# Mutating a minibinder against a Bacillaceae DinB family protein

Target, a DinB family protein from Bacillaceae: MNKNFLNYHFWATNKVLDHLGTLPEGILSKEIPNVFPSILKTLEHLYAVESMWIQRIQGNNLSAFPEITFQNIPQAREAFSEVHSQYLAASNTEDNKLIYYQNTKGQMFCSQLWDIFIHIVNHGTYHRGNITSMLRQLGEKGISTDFIIYLRESHDKGI

Starting minibinder: MKLTEEEREALKAANKAFFQRMMKIQRNGDEDPEKKKLFDKIGLKFQRTYRELMRENGVEEDEED

All structures and outcomes described here are model predictions, not experimental results.

## E63N

Binder loop residue E63 has no steady contact with the target. The predicted affinity for E63N is flat. Asparagine finds no lasting partner either, which may explain why, and the starting design remains the parent sequence.

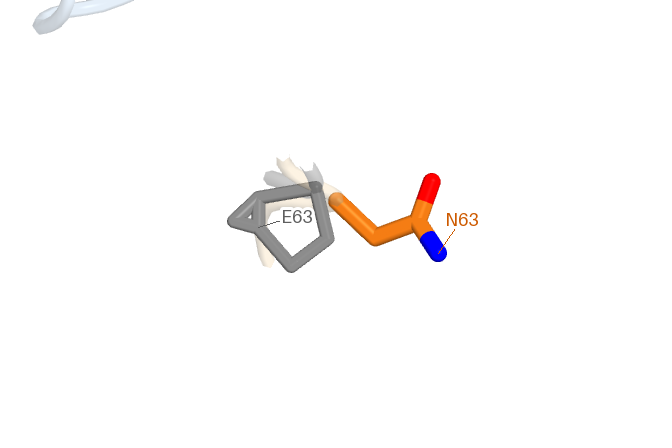
E63N is shown with the old side chain gray and the new one orange; target residues, blue elsewhere, are too distant to be drawn. These views use one predicted model apiece and draw its polar contacts as dashes; only those that persist from model to model count as bonds in the text.

## K16R

K16, in the binder's first helix, rests against target M108. Set against the parent sequence, the modelled affinity of K16R comes out even. Arginine, also long and positive, makes the same contact, and the mutation is not kept.

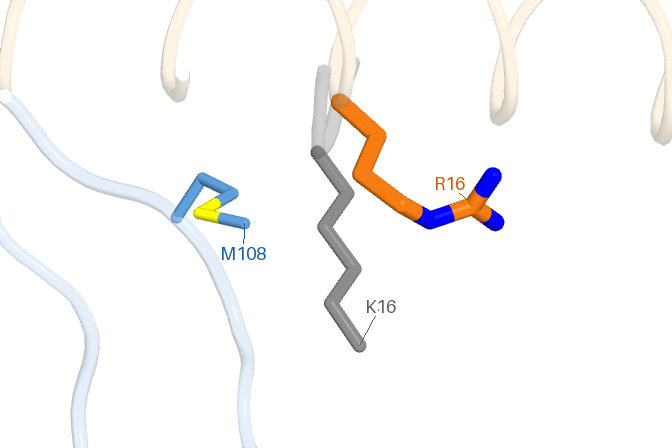
K16R is shown beside target M108.

## M23I+Q26K

In binder helix 1, M23 lies against target Y100 and Y101. Binder Q26 hydrogen-bonds to the target backbone at R56 and Y100 and touches G59 and I99. Following M23I+Q26K, the target is expected to be bound far worse than by the parent sequence. The variant cannot be placed reliably, so contacts cannot show whether the branched isoleucine, the added charge or both are responsible.

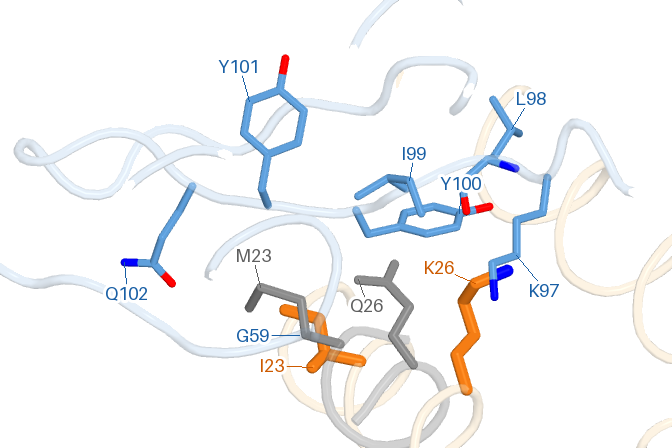
M23I+Q26K is laid onto the parent's pose, near target G59, I99, Y100 and Y101.

## E61R

Binder loop residue E61 only grazes target Q107 and F109. E61R yields a binder predicted to be about as tight as the parent sequence, which stays. Arginine brushes target Q107, while binder D62 loses its salt bridge to target K105 and its backbone hydrogen bond to Q107, suggesting that these are dispensable.

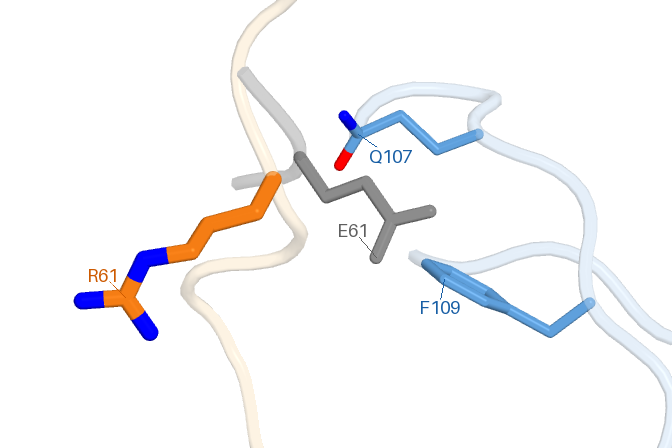
E61R is shown with target Q107 and F109.

## Q26F+D62Y

Binder Q26 bonds to the target backbone, and loop residue D62 engages target K105 and Q107. Predicted affinity for Q26F+D62Y is down. No dependable binding pose emerges. Phenylalanine cannot make glutamine's side-chain hydrogen bonds, a plausible cost, but the two mutations' effects cannot be separated.

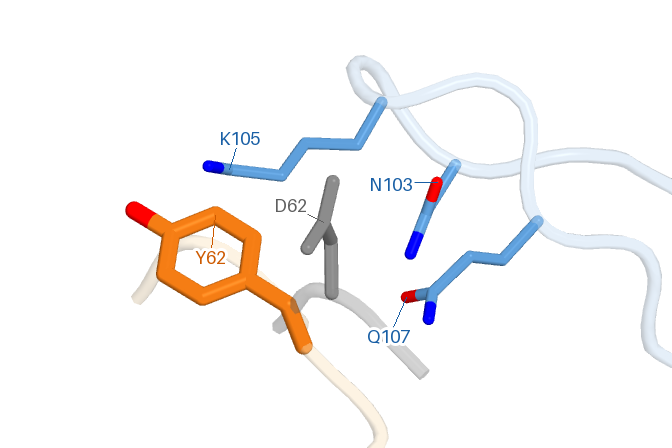
D62Y is shown with target N103, K105 and Q107.

## K36Q

K36, in binder helix 2, hydrogen-bonds to the backbone of target L98. The computed affinity of K36Q comes out behind that of the parent sequence. Its placement is uncertain, so it is only a guess that the shorter, neutral glutamine cannot replace lysine's bond.

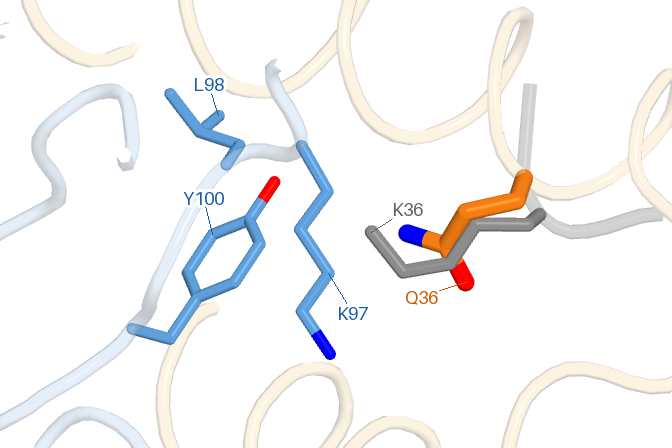
K36Q is shown with target K97, L98 and Y100.

## E61V+E63Q

In the binder's loop, E61 skims target Q107 and F109, while E63 has no stable partner. Following E61V+E63Q, the target is predicted to be bound better, and this variant becomes the parent sequence.

V61 remains peripheral, but Q63 settles against target K105 and Q107 and uses its backbone to hydrogen-bond to N103 and Q107. Binder D65 and Q26 gain bonds to the target backbone at T104 and I57, respectively, while binder D62 loses its bonds to target K105 and Q107. Removing two negative charges may let this acidic tail reseat itself, though neither mutation can take sole credit.

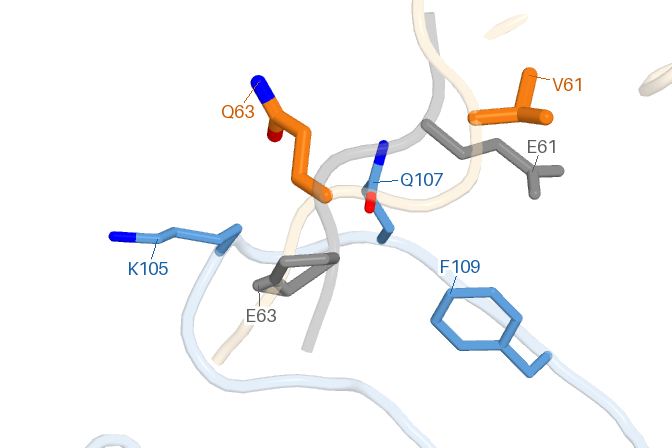
E61V+E63Q is shown with target K105, Q107 and F109.

## F19M

F19, in binder helix 1, nestles among target Y100, M108, F109 and C110. F19M gives a looser predicted binder than the parent sequence. Methionine reaches the same residues, but binder Q26 loses its bonds to the target backbone at R56 and I57. A rigid aromatic ring probably fills this nonpolar patch better than a slim, flexible chain.

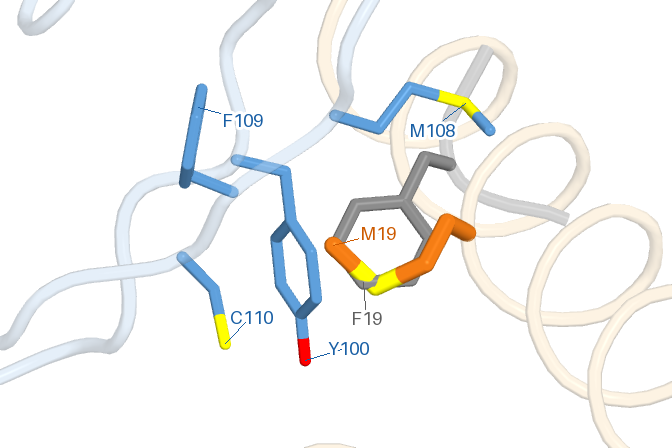
F19M is shown among target Y100, M108, F109 and C110.

## M23F+G43A

Binder M23 contacts target Y100 and Y101, and G43 in binder helix 2 hardly reaches Y100. Predicted affinity for M23F+G43A is flat, so the pair is not carried forward. Both new side chains meet target Y100, and F23 also touches target N61. Those gains may be offset as binder K16 leaves target M108 and binder Q26 loses bonds to the target backbone.

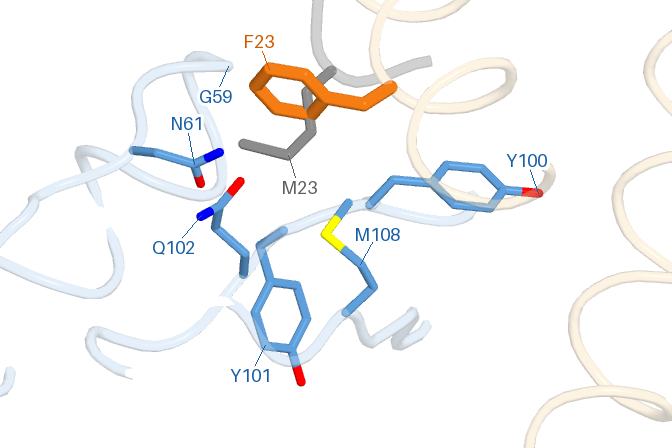
M23F is shown with target N61, Y100, Y101 and their neighbors.

## K16R+D65Q

Binder K16 leans on target M108. The binder's last residue, D65, forms a salt bridge with target R56, touches N103 and hydrogen-bonds to T104. Against the parent sequence, the modelled affinity of K16R+D65Q comes out behind.

R16 keeps its contact, but Q65 makes only glancing ones, and binder Q63 loses its hold on target N103 and K105. Since K16R alone is neutral in the starting design, losing the terminal aspartate is the likelier cause.

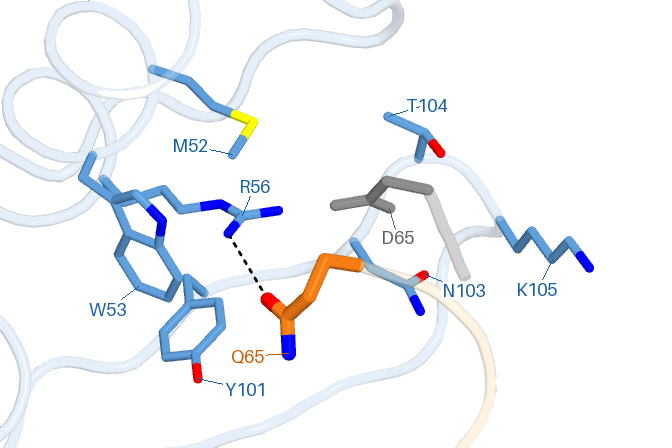
D65Q is shown with target residues including W53, R56, N103 and T104.

## K36P+G43R

In binder helix 2, K36 bonds to the backbone of target L98, and G43 sits at the edge of target Y100. Following K36P+G43R, the target is expected to be bound far worse than by the parent sequence. There is no trustworthy pose. Proline may disrupt the helix, and arginine may crowd the interface, but neither is tested alone.

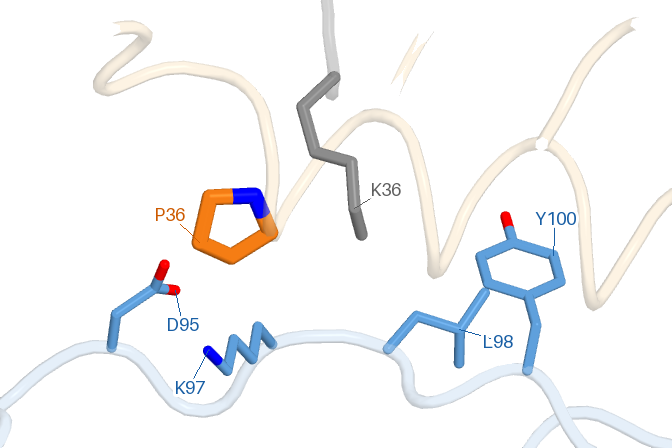
K36P is laid onto the parent's pose, near target D95, K97, L98 and Y100.

## Q63N

Binder Q63 lies along target K105 and Q107, with its backbone bonded to N103 and Q107. Q63N produces a binder computed to be looser than the parent sequence. N63 merely brushes target F109, and binder D65 loses its bond to the backbone of target T104. In this setting, a side chain one carbon shorter seems to seat the tail less well.

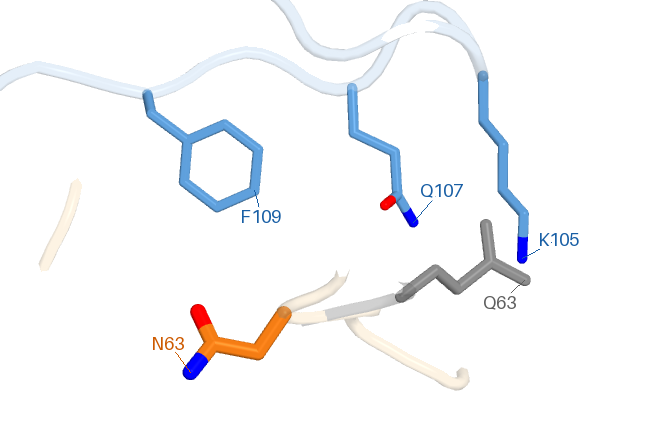
Q63N is shown with target K105, Q107 and F109.

## N15Y+Q63N

N15, in binder helix 1, scarcely meets target M108, while binder Q63 engages target N103, K105 and Q107. Predicted affinity for N15Y+Q63N is up, and both mutations enter the parent sequence.

Y15 presses against target M108 and hydrogen-bonds to its backbone. N63 keeps a backbone bond to target Q107, although binder D65 loses its salt bridge. Because Q63N alone does worse on the same parent, the gain probably comes from tyrosine, which offers both a ring for packing and a hydroxyl for bonding.

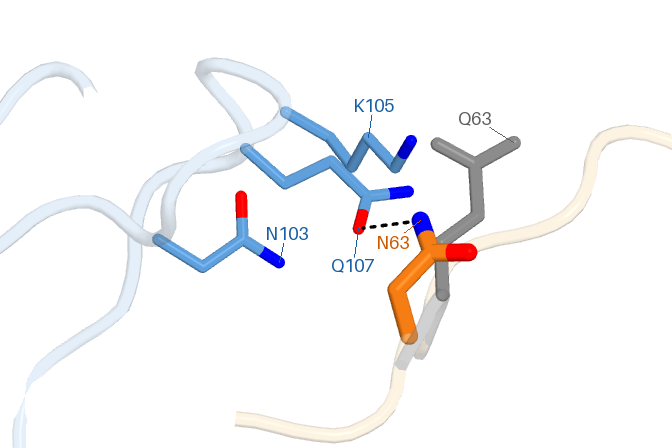
Q63N is shown with target N103, K105 and Q107.

## G43A

Binder G43 makes only faint contact with target Y100 and C110. The modelled affinity of G43A comes out ahead, making it the new parent sequence.

Alanine's methyl group meets target Y100, and binder Q26 and D40 also close against that residue, though Q26 gives up contacts with target R56, G59 and I99. Alanine likely fills a small gap and steadies the helix. Its earlier neutral showing may reflect the accompanying M23F or the different parent.

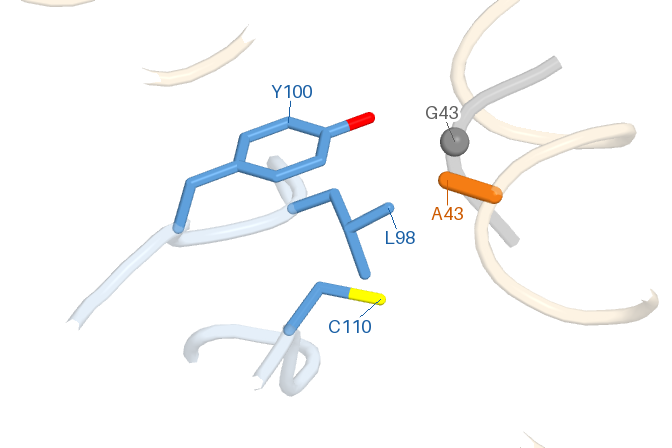
G43A is shown with target L98, Y100 and C110.

## K16W

Binder K16 still rests on target M108. Following K16W, the target is predicted to be bound worse than by the parent sequence. Tryptophan touches the same residue, so the contacts do not explain the drop.

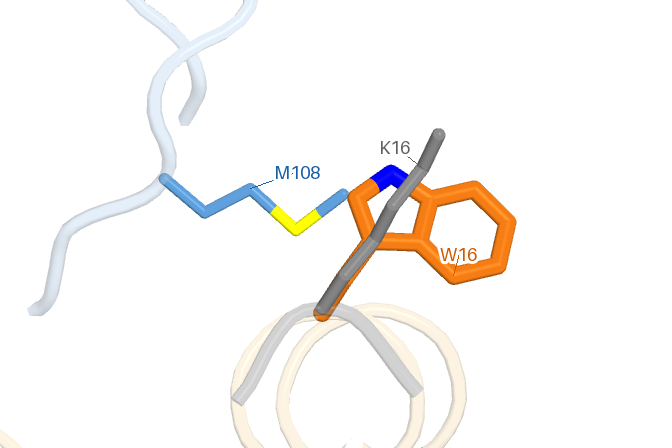
K16W is shown beside target M108.

## K36M

In the current parent sequence, binder K36 only skirts target L98 and Y100. K36M results in a looser predicted binder. Methionine grazes target Y100, binder D40 no longer packs against that residue, and binder E60 loses its backbone bond to target Q107. With glutamine also unfavorable here, lysine's charge may matter more than its light contacts suggest.

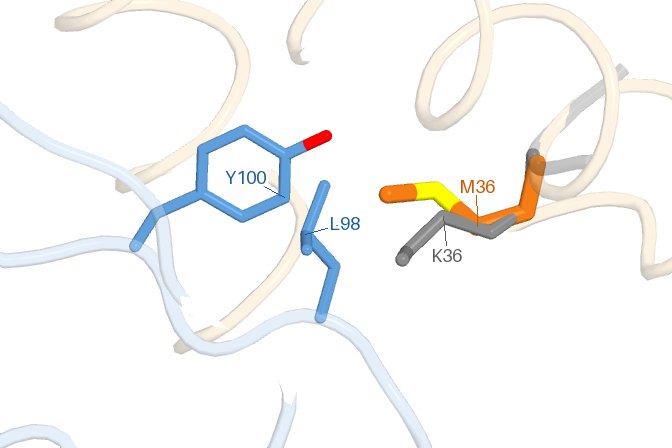
K36M is shown with target L98 and Y100.

## Q20M+M23F

In binder helix 1, Q20 touches target M108, and M23 spans target Y100, Y101, Q102 and M108. The computed affinity of Q20M+M23F comes out behind that of the parent sequence. M20 keeps its contact, F23 trades target Y101 and Q102 for N61, and binder E60 loses its bond to target Q107. Flexible methionine may fit position 23 better, but Q20M could share the blame.

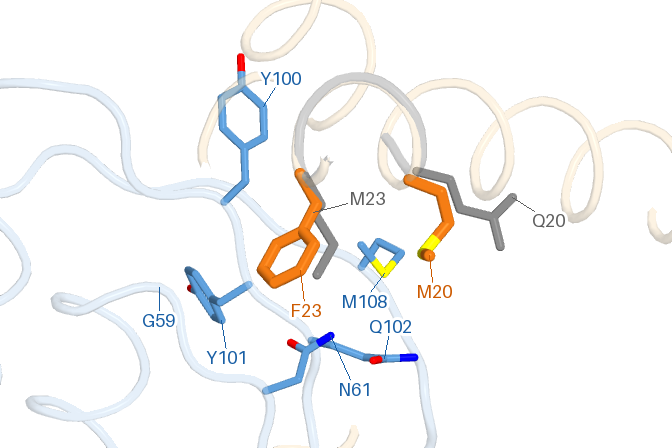
Q20M+M23F is shown with target residues including N61, Y100, Y101, Q102 and M108.

## The final design and what the target favors

The best design carries N15Y+G43A+E61V+E63N, with position 63 reached by way of glutamine. It is predicted to bind far better than the start, through a confidently modelled interface.

Final sequence: MKLTEEEREALKAAYKAFFQRMMKIQRNGDEDPEKKKLFDKIALKFQRTYRELMRENGVEVDNED

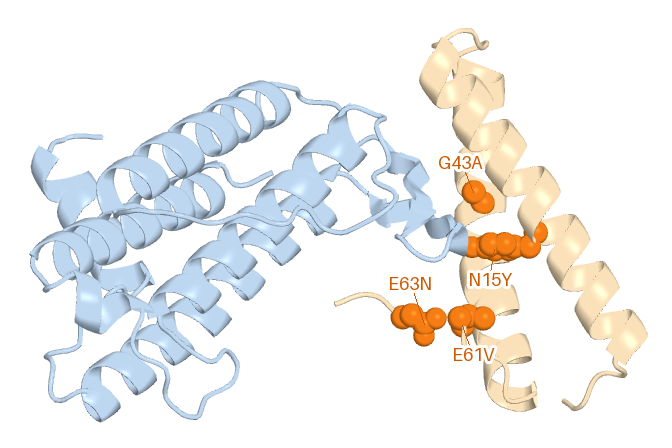
The final complex shows the target in pale blue and the binder in pale orange, with side chains that differ from the start as orange spheres.

The predictions favor close packing around target Y100 and M108 to C110. On binder helix 1, that means a tyrosine at 15 that both packs and bonds, an aromatic ring at 19, methionines at 22 and 23, and a hydrogen-bonding glutamine at 26. Lysine or arginine suits position 16. On helix 2, they favor lysine at 36 and a small alanine at 43, while the unvaried D40, L44 and Q47 cover target L98, Y100, F109 and C110.

The binder's tail, lying along target K105 and Q107, fares better with neutral residues at 61 and 63 and with aspartate retained at 65. Asparagine at 63 falls short of glutamine without Y15, so it is not itself a demonstrated gain.

The predictions disfavor methionine at binder position 19, tryptophan at 16 and every tested replacement of K36. Both pairs that replace Q26 also lose, as does Q20M+M23F, and the largest predicted losses come with M23I+Q26K and K36P+G43R.